# A nanobody against the UPF0235 protein Acid_4414

The surface this nanobody covered on Acid_4414, a bacterial UPF0235 protein, consisted of helices and adjoining loops, with small and nonpolar residues bordered by arginines. Structures and binding changes alike came from computation, not from the lab.

Target sequence: MARLTVRVHPRARRSEITGRLGDAWKLALAAPPVDGKANDECVRFLAGWAGVPRSRVRIVTGLTSRIKVVEIEGVPQEDLERRLKASP

Starting nanobody: QVQLQESGGGVVGPGGSLRLACAFSGRTSSVIAVAWFRQTPGEERDFVAAIRRDIGLKSYGDFVEGRFTITRDNAKNTVNLQMNFLKPEDTADYYCAARLDYYGNSDFDYWGQGTQVTVSS

Predicted complex (target, then binder):
Amino acid sequence: MARLTVRVHPRARRSEITGRLGDAWKLALAAPPVDGKANDECVRFLAGWAGVPRSRVRIVTGLTSRIKVVEIEGVPQEDLERRLKASP
Amino acid sequence: QVQLQESGGGVVGPGGSLRLACAFSGRTSSVIAVAWFRQTPGEERDFVAAIRRDIGLKSYGDFVEGRFTITRDNAKNTVNLQMNFLKPEDTADYYCAARLDYYGNSDFDYWGQGTQVTVSS
């Protein structure tokens, strides 16, 4: 079970991890900030990034906030952090 | 188009080991992740394991409990699942699946036809 903190930026041209911000990762989302669409895109993008089904990814805090904590099931925390730091 | 073919299934006693292989062909450069699923008759498919090809990030279903290891060989366009300490509950059809990109609406775009694993006393 791994958790990461993201700061989301909706209305982007494409979804991507754009960098680090303190203990959080900046996440651009190609979705409007309404009706849970940004949350759906956050889950979809991070599941795709991790290579897992969407059911393995959920937002555990921050459903109405730009700062979200996301959980990815079945991934060790240390491995997730190592791979994030190695990603361009 | 990506085509996937599983191999390595068979019959083994409890506590035994099997190694499954998933070979993919076609637009292989577009495959960003490969996963294994399993299914018993009358049930939905269960997630077994996944690996992202470029960074090697691995994920496992809860029931794996450290018994299975997913690995990749990108030069050969294969992904393997080493299964150790097999239990009768692991009896199922095992499928591999490919995700081509993470911007689409689908979790996994292409599926193999499956390989049967049977664990019996």

Numbering is sequential along each chain. At the outset, CDR2 lay against the target's W49, V75 and R83, CDR3 reached R44, G48 and R54, and framework phenylalanines met P53. Each trial was compared with the working design, the best one up to that point.

## Trial 1: I55E

Binding by the I55E variant was predicted to trail that of the starting design. In CDR2, I55 had packed against the target's W49 and R83, with its backbone hydrogen-bonded to R83. The variant could not be placed reliably, but losing nonpolar contact with the tryptophan may have been costly.

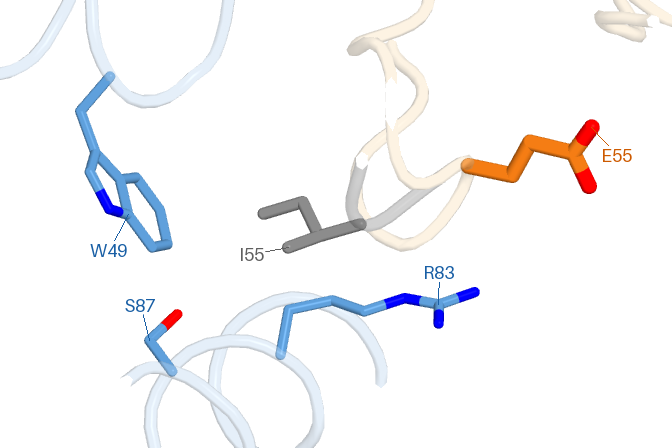
I55E overlaid on the earlier pose near W49, R83 and S87, with the old side chain gray, the new one orange and target residues blue. Dashes in these pictures mark polar contacts in a single prediction; only those that persist from model to model count as bonds in the text.

## Trial 2: Y103F

The Y103F variant probably bound about as strongly, going by the prediction. This CDR3 tyrosine had rested on the target's S15 and F45 and hydrogen-bonded to the S15 backbone. Phenylalanine only grazed R14 and R44, suggesting that those contacts mattered little. Tyrosine stayed.

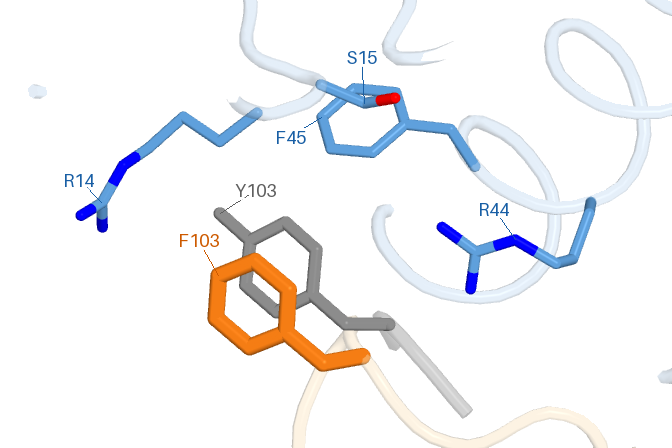
Y103F with target R14, S15, R44 and F45.

## Trial 3: R99N

The predicted outcome of R99N was a loss of binding. From CDR3, R99 had lain against the target's G48 and hydrogen-bonded to the V52 backbone. No dependable pose emerged for asparagine, which may have been too short and polar to cover that surface.

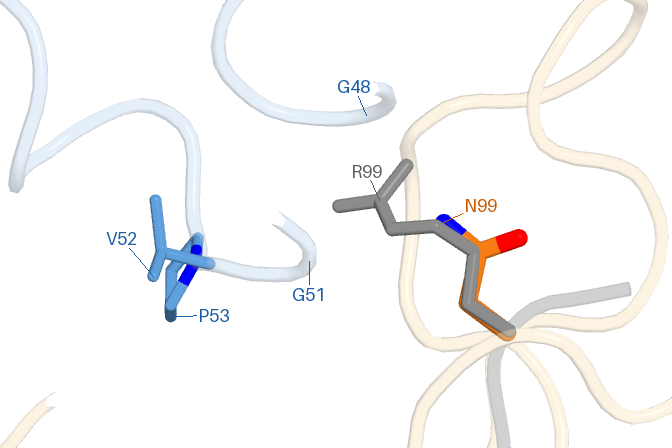
R99N with target G48, G51, V52 and P53.

## Trial 4: R99M

Modelled binding by the R99M variant surpassed that of the working design, and the mutation was kept. Methionine gave up the hydrogen bond but packed on both G48 and G51 of the target. Glycines leave the backbone exposed, and a long, flexible, uncharged side chain plausibly lay well across it.

Elsewhere, the binder's S106 gained a hydrogen bond to the target's R44 backbone, and Y103 lost its bond to S15. In CDR2, I55 lost its backbone bond to R83, L57 lost contact with R83, and R52 now sat near that like charge.

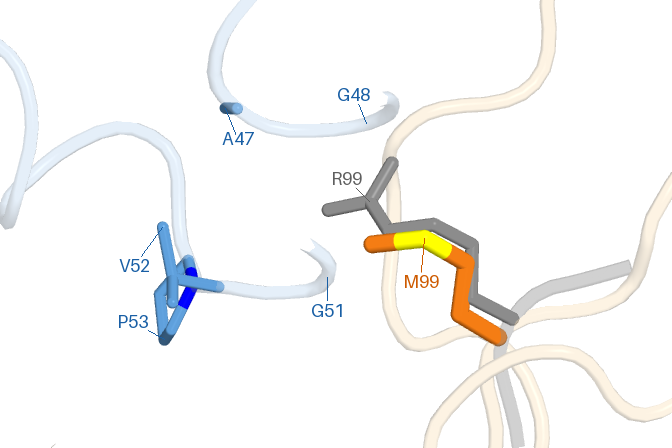
R99M with target A47, G48, G51, V52 and P53.

## Trial 5: A33P and I55L

The A33P/I55L variant was predicted to bind far less strongly, and its pose was uncertain. A33 in CDR1 had packed on the target's G51, and I55 on R83. Proline could have strained the backbone, or leucine's different branching could have fitted poorly; the pair did not separate these effects.

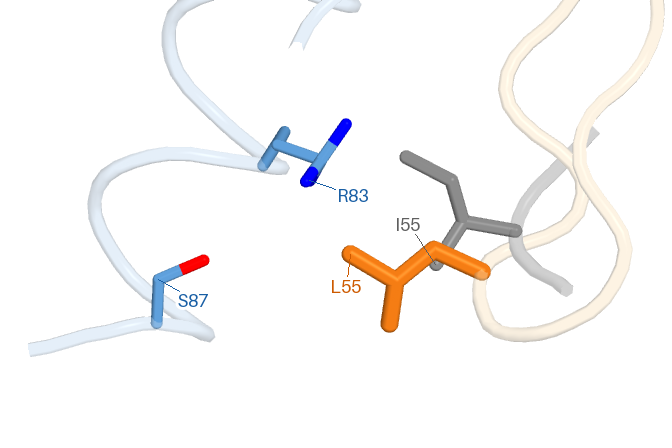
I55L with target R83 and S87.

## Trial 6: A50L and M99Y

The computed outcome of A50L with M99Y was a large loss of binding. The binder's A50, in CDR2, had just brushed the target's G51, while M99 covered G48 and G51. With no credible pose to inspect, crowding by either larger side chain remained only a guess.

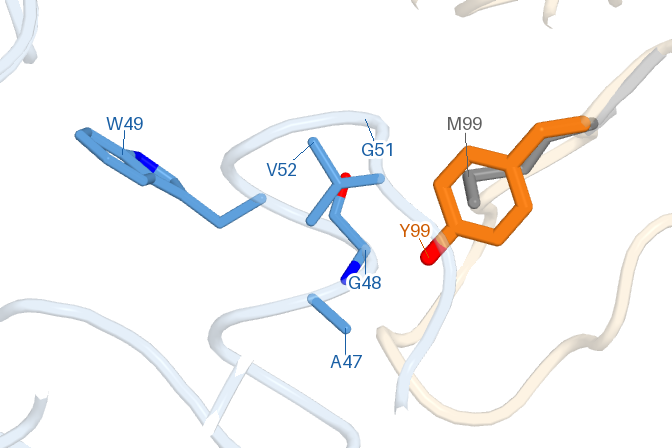
M99Y overlaid on the earlier pose, with target A47, G48, W49, G51 and V52.

## Trial 7: I55E

Binding by the I55E variant, now made alongside M99, was predicted to exceed that of the working design. Glutamate preserved the packing on the target's R83 and added a salt bridge, so it was carried forward.

The same mutation had fared worse in trial 1, when I55 also packed on W49. Here isoleucine packed only on R83, so there was perhaps less to lose. An acid may also have eased the repulsion between R83 and the binder's R52.

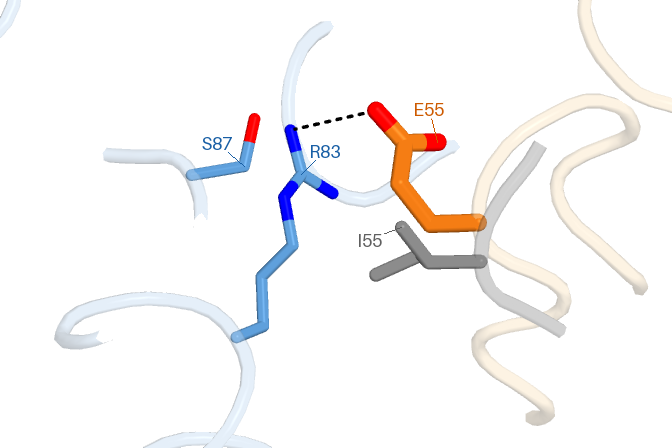
I55E with target R83 and S87.

## Trial 8: I32K

The I32K variant was expected to bind about as strongly and was not adopted. In CDR1, a glancing contact with the target's G48 became a hydrogen bond to its backbone. The binder's Y103 also picked up R14, but S106 lost its bond to the R44 backbone, so the changes may have cancelled.

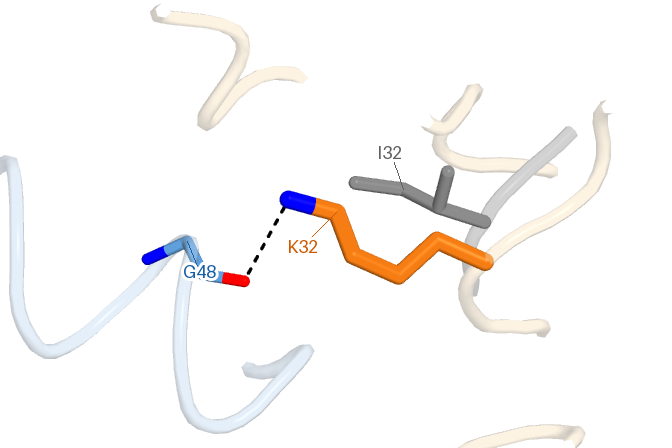
I32K with target G48.

## Trial 9: F108L

The modelled outcome of F108L was a steep loss of binding. This CDR3 phenylalanine had packed on the target's V52 and P53. The variant had no trustworthy pose, but aromatic rings stack well on proline, and leucine offers hydrophobicity without that flat face.

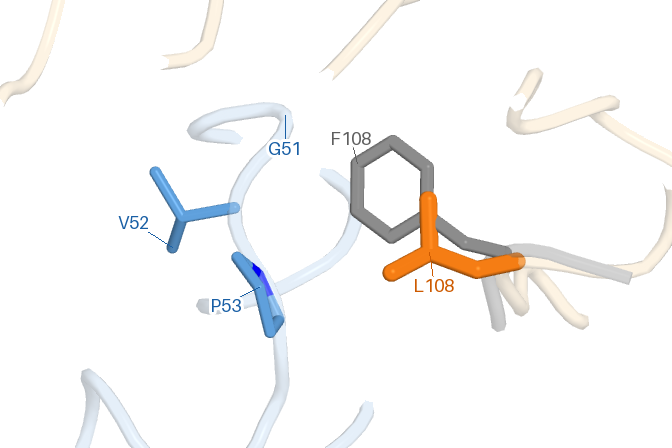
F108L overlaid on the earlier pose, with target G51, V52 and P53.

## Trial 10: D107Y

Predicted binding by the D107Y variant fell far below that of the working design. In CDR3, D107 had formed a salt bridge with the target's R54; tyrosine packed on that arginine and hydrogen-bonded to it instead. The binder's R52 and Y103 gained contacts, while S106 lost its bond to the R44 backbone. Neutral contacts apparently could not replace the charge pair.

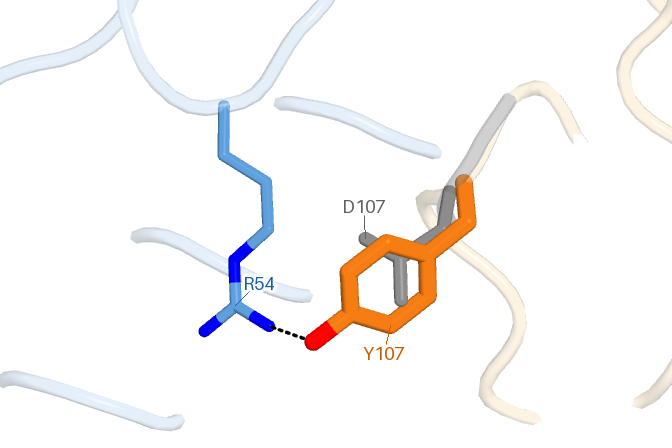
D107Y with target R54.

## Trial 11: L57F and F108Y

The L57F/F108Y variant was computed to bind much less strongly and could not be positioned with confidence. L57 in CDR2 had nestled among the target's A50, V75 and D79, with F108 on V52 and P53. Either leucine's replacement by a bulky ring or the new hydroxyl at 108 could have been responsible.

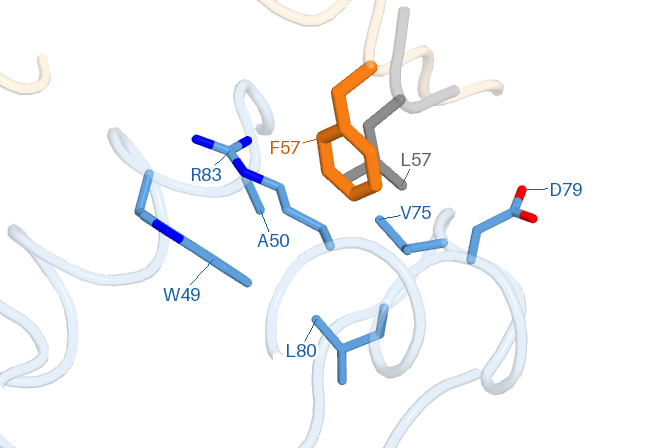
L57F with target W49, A50, V75, D79, L80 and R83.

## Trial 12: S106D

The predicted outcome of S106D was a large drop in binding. This CDR3 serine had packed on the target's R44 and hydrogen-bonded to its backbone. Aspartate traded both for a salt bridge with the same residue. The close fit of a small hydroxyl seems to have been worth more than an exposed charge pair.

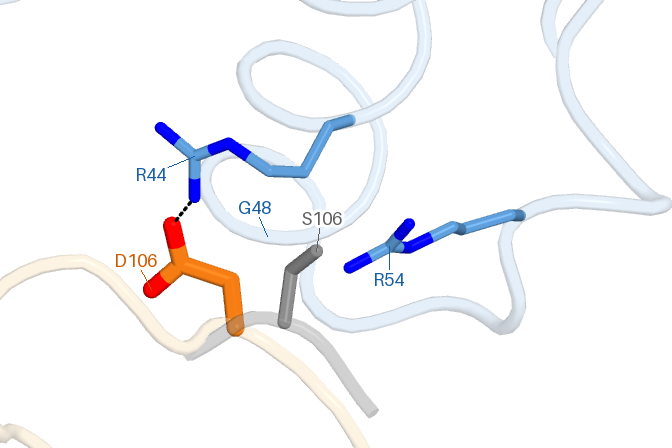
S106D with target R44, G48 and R54.

## Trial 13: D54K and S59A

Modelled binding by the D54K/S59A variant far surpassed that of the working design, and both CDR2 mutations were kept. The binder's position 54 made no stable target contact before or after. S59 had hydrogen-bonded to the target's E73 backbone, whereas alanine lightly touched V52, E73, G74 and V75. The binder's L57 regained its packing on R83.

These modest changes did not readily explain so large a gain, and neither mutation was tested alone.

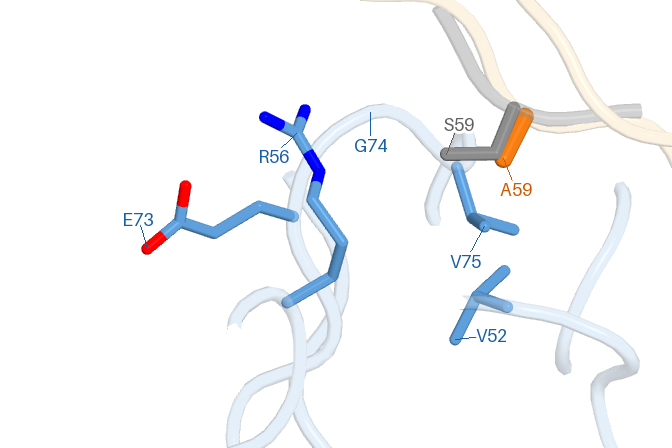
S59A with target V52, R56, E73, G74 and V75.

## Trial 14: A59V

The A59V variant probably bound far less strongly, according to the prediction. Alanine had just reached the target's V52 and the E73–V75 loop. Valine yielded no reliable pose, which suggested that a space accommodating serine or alanine was too tight for a branched side chain.

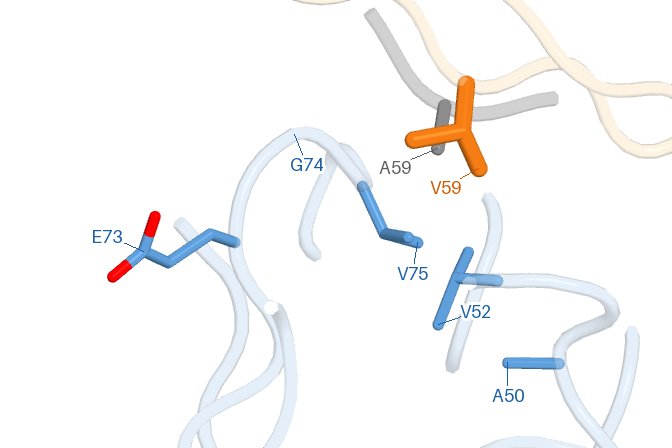
A59V with target A50, V52, E73, G74 and V75.

## Trial 15: G104P and F108Y

The computed outcome of G104P with F108Y was a severe loss of binding. In CDR3, G104 had skimmed the target's R44 and R54, and proline made a backbone hydrogen bond to R44. Y108 bonded to the G51 backbone in place of packing on V52 and P53.

The binder's R52 gained contact with the target's A50, but A33 and M99 both left G51, and S106 lost its bond to the R44 backbone. Either mutation might have disturbed the central packing.

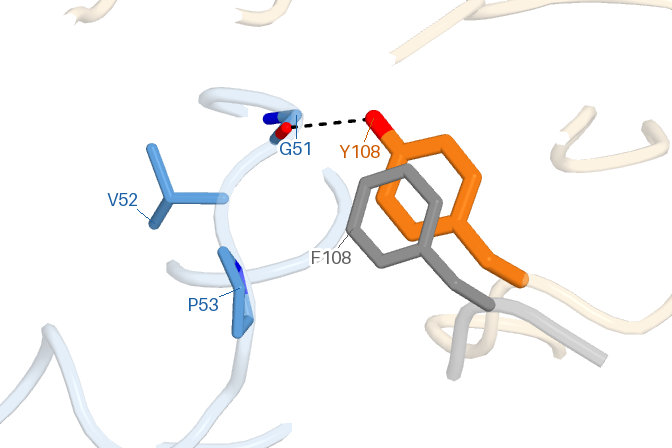
F108Y with target G51, V52 and P53.

## Trial 16: F108K

Binding by the F108K variant was predicted to trail far behind that of the working design. Its pose was unresolved, but lysine would replace the ring on the target's V52 and P53 with a flexible, charged chain, presumably a poor match for a nonpolar patch beside arginines.

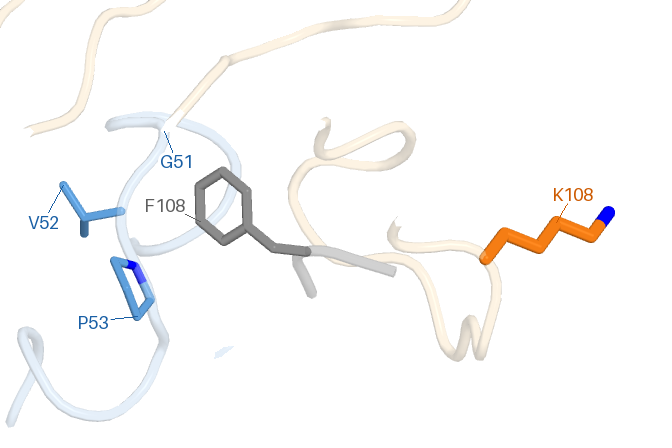
F108K overlaid on the earlier pose, with target G51, V52 and P53.

## Trial 17: R52G

The R52G variant was expected to bind far less strongly and gave no convincing pose. This CDR2 arginine had hydrogen-bonded to the target's G48 and W49 backbone. Capping the end of that helix likely outweighed any repulsion from R83, and glycine may also have loosened the loop.

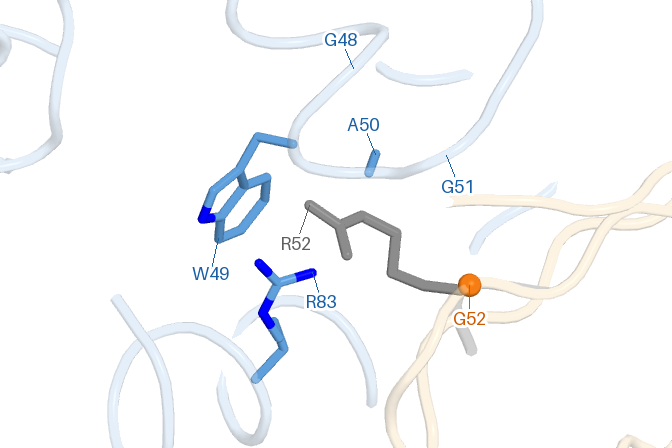
R52G overlaid on the earlier pose, with target G48, W49, A50, G51 and R83.

## The final design

The best design came from trial 13 and carried D54K, I55E, S59A and R99M. It was predicted to bind far better than the start, with a confidently modelled interface.

Final nanobody: QVQLQESGGGVVGPGGSLRLACAFSGRTSSVIAVAWFRQTPGEERDFVAAIRRKEGLKAYGDFVEGRFTITRDNAKNTVNLQMNFLKPEDTADYYCAAMLDYYGNSDFDYWGQGTQVTVSS

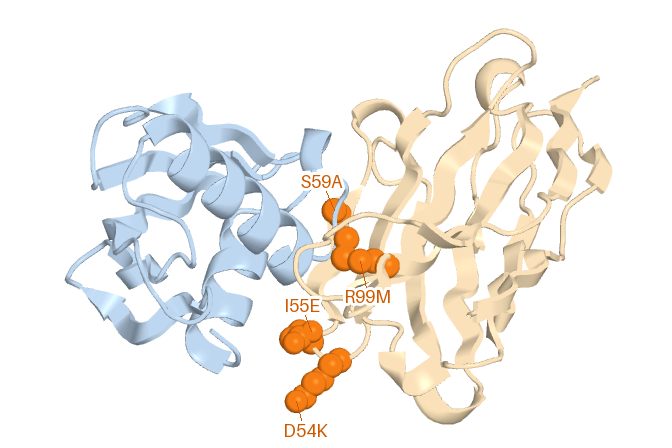
The final complex, with the target pale blue, the binder pale orange and the mutated side chains as orange spheres.

## What this target wants

The predictions favored close nonpolar packing over the target's G48–P53 stretch: methionine at binder position 99 across the glycines, and phenylalanine at 108 on V52 and P53. The binder's A33, F37 and F47 completed that cover, while L57 lay against V75 and Y60 made a backbone bond with G74.

Around this center, they favored specific polar partners: the binder's R52 for the G48 and W49 backbone, S106 for R44, D107 for R54 and, once M99 was present, E55 for R83. Alanine at 59 and lysine at 54 were favored as a pair.

They argued against asparagine at 99, valine at 59, leucine or lysine at 108, and removing R52 or the charge at 107. They also cautioned against matching every target arginine with an acid, since at 106 a new salt bridge came with much weaker predicted binding.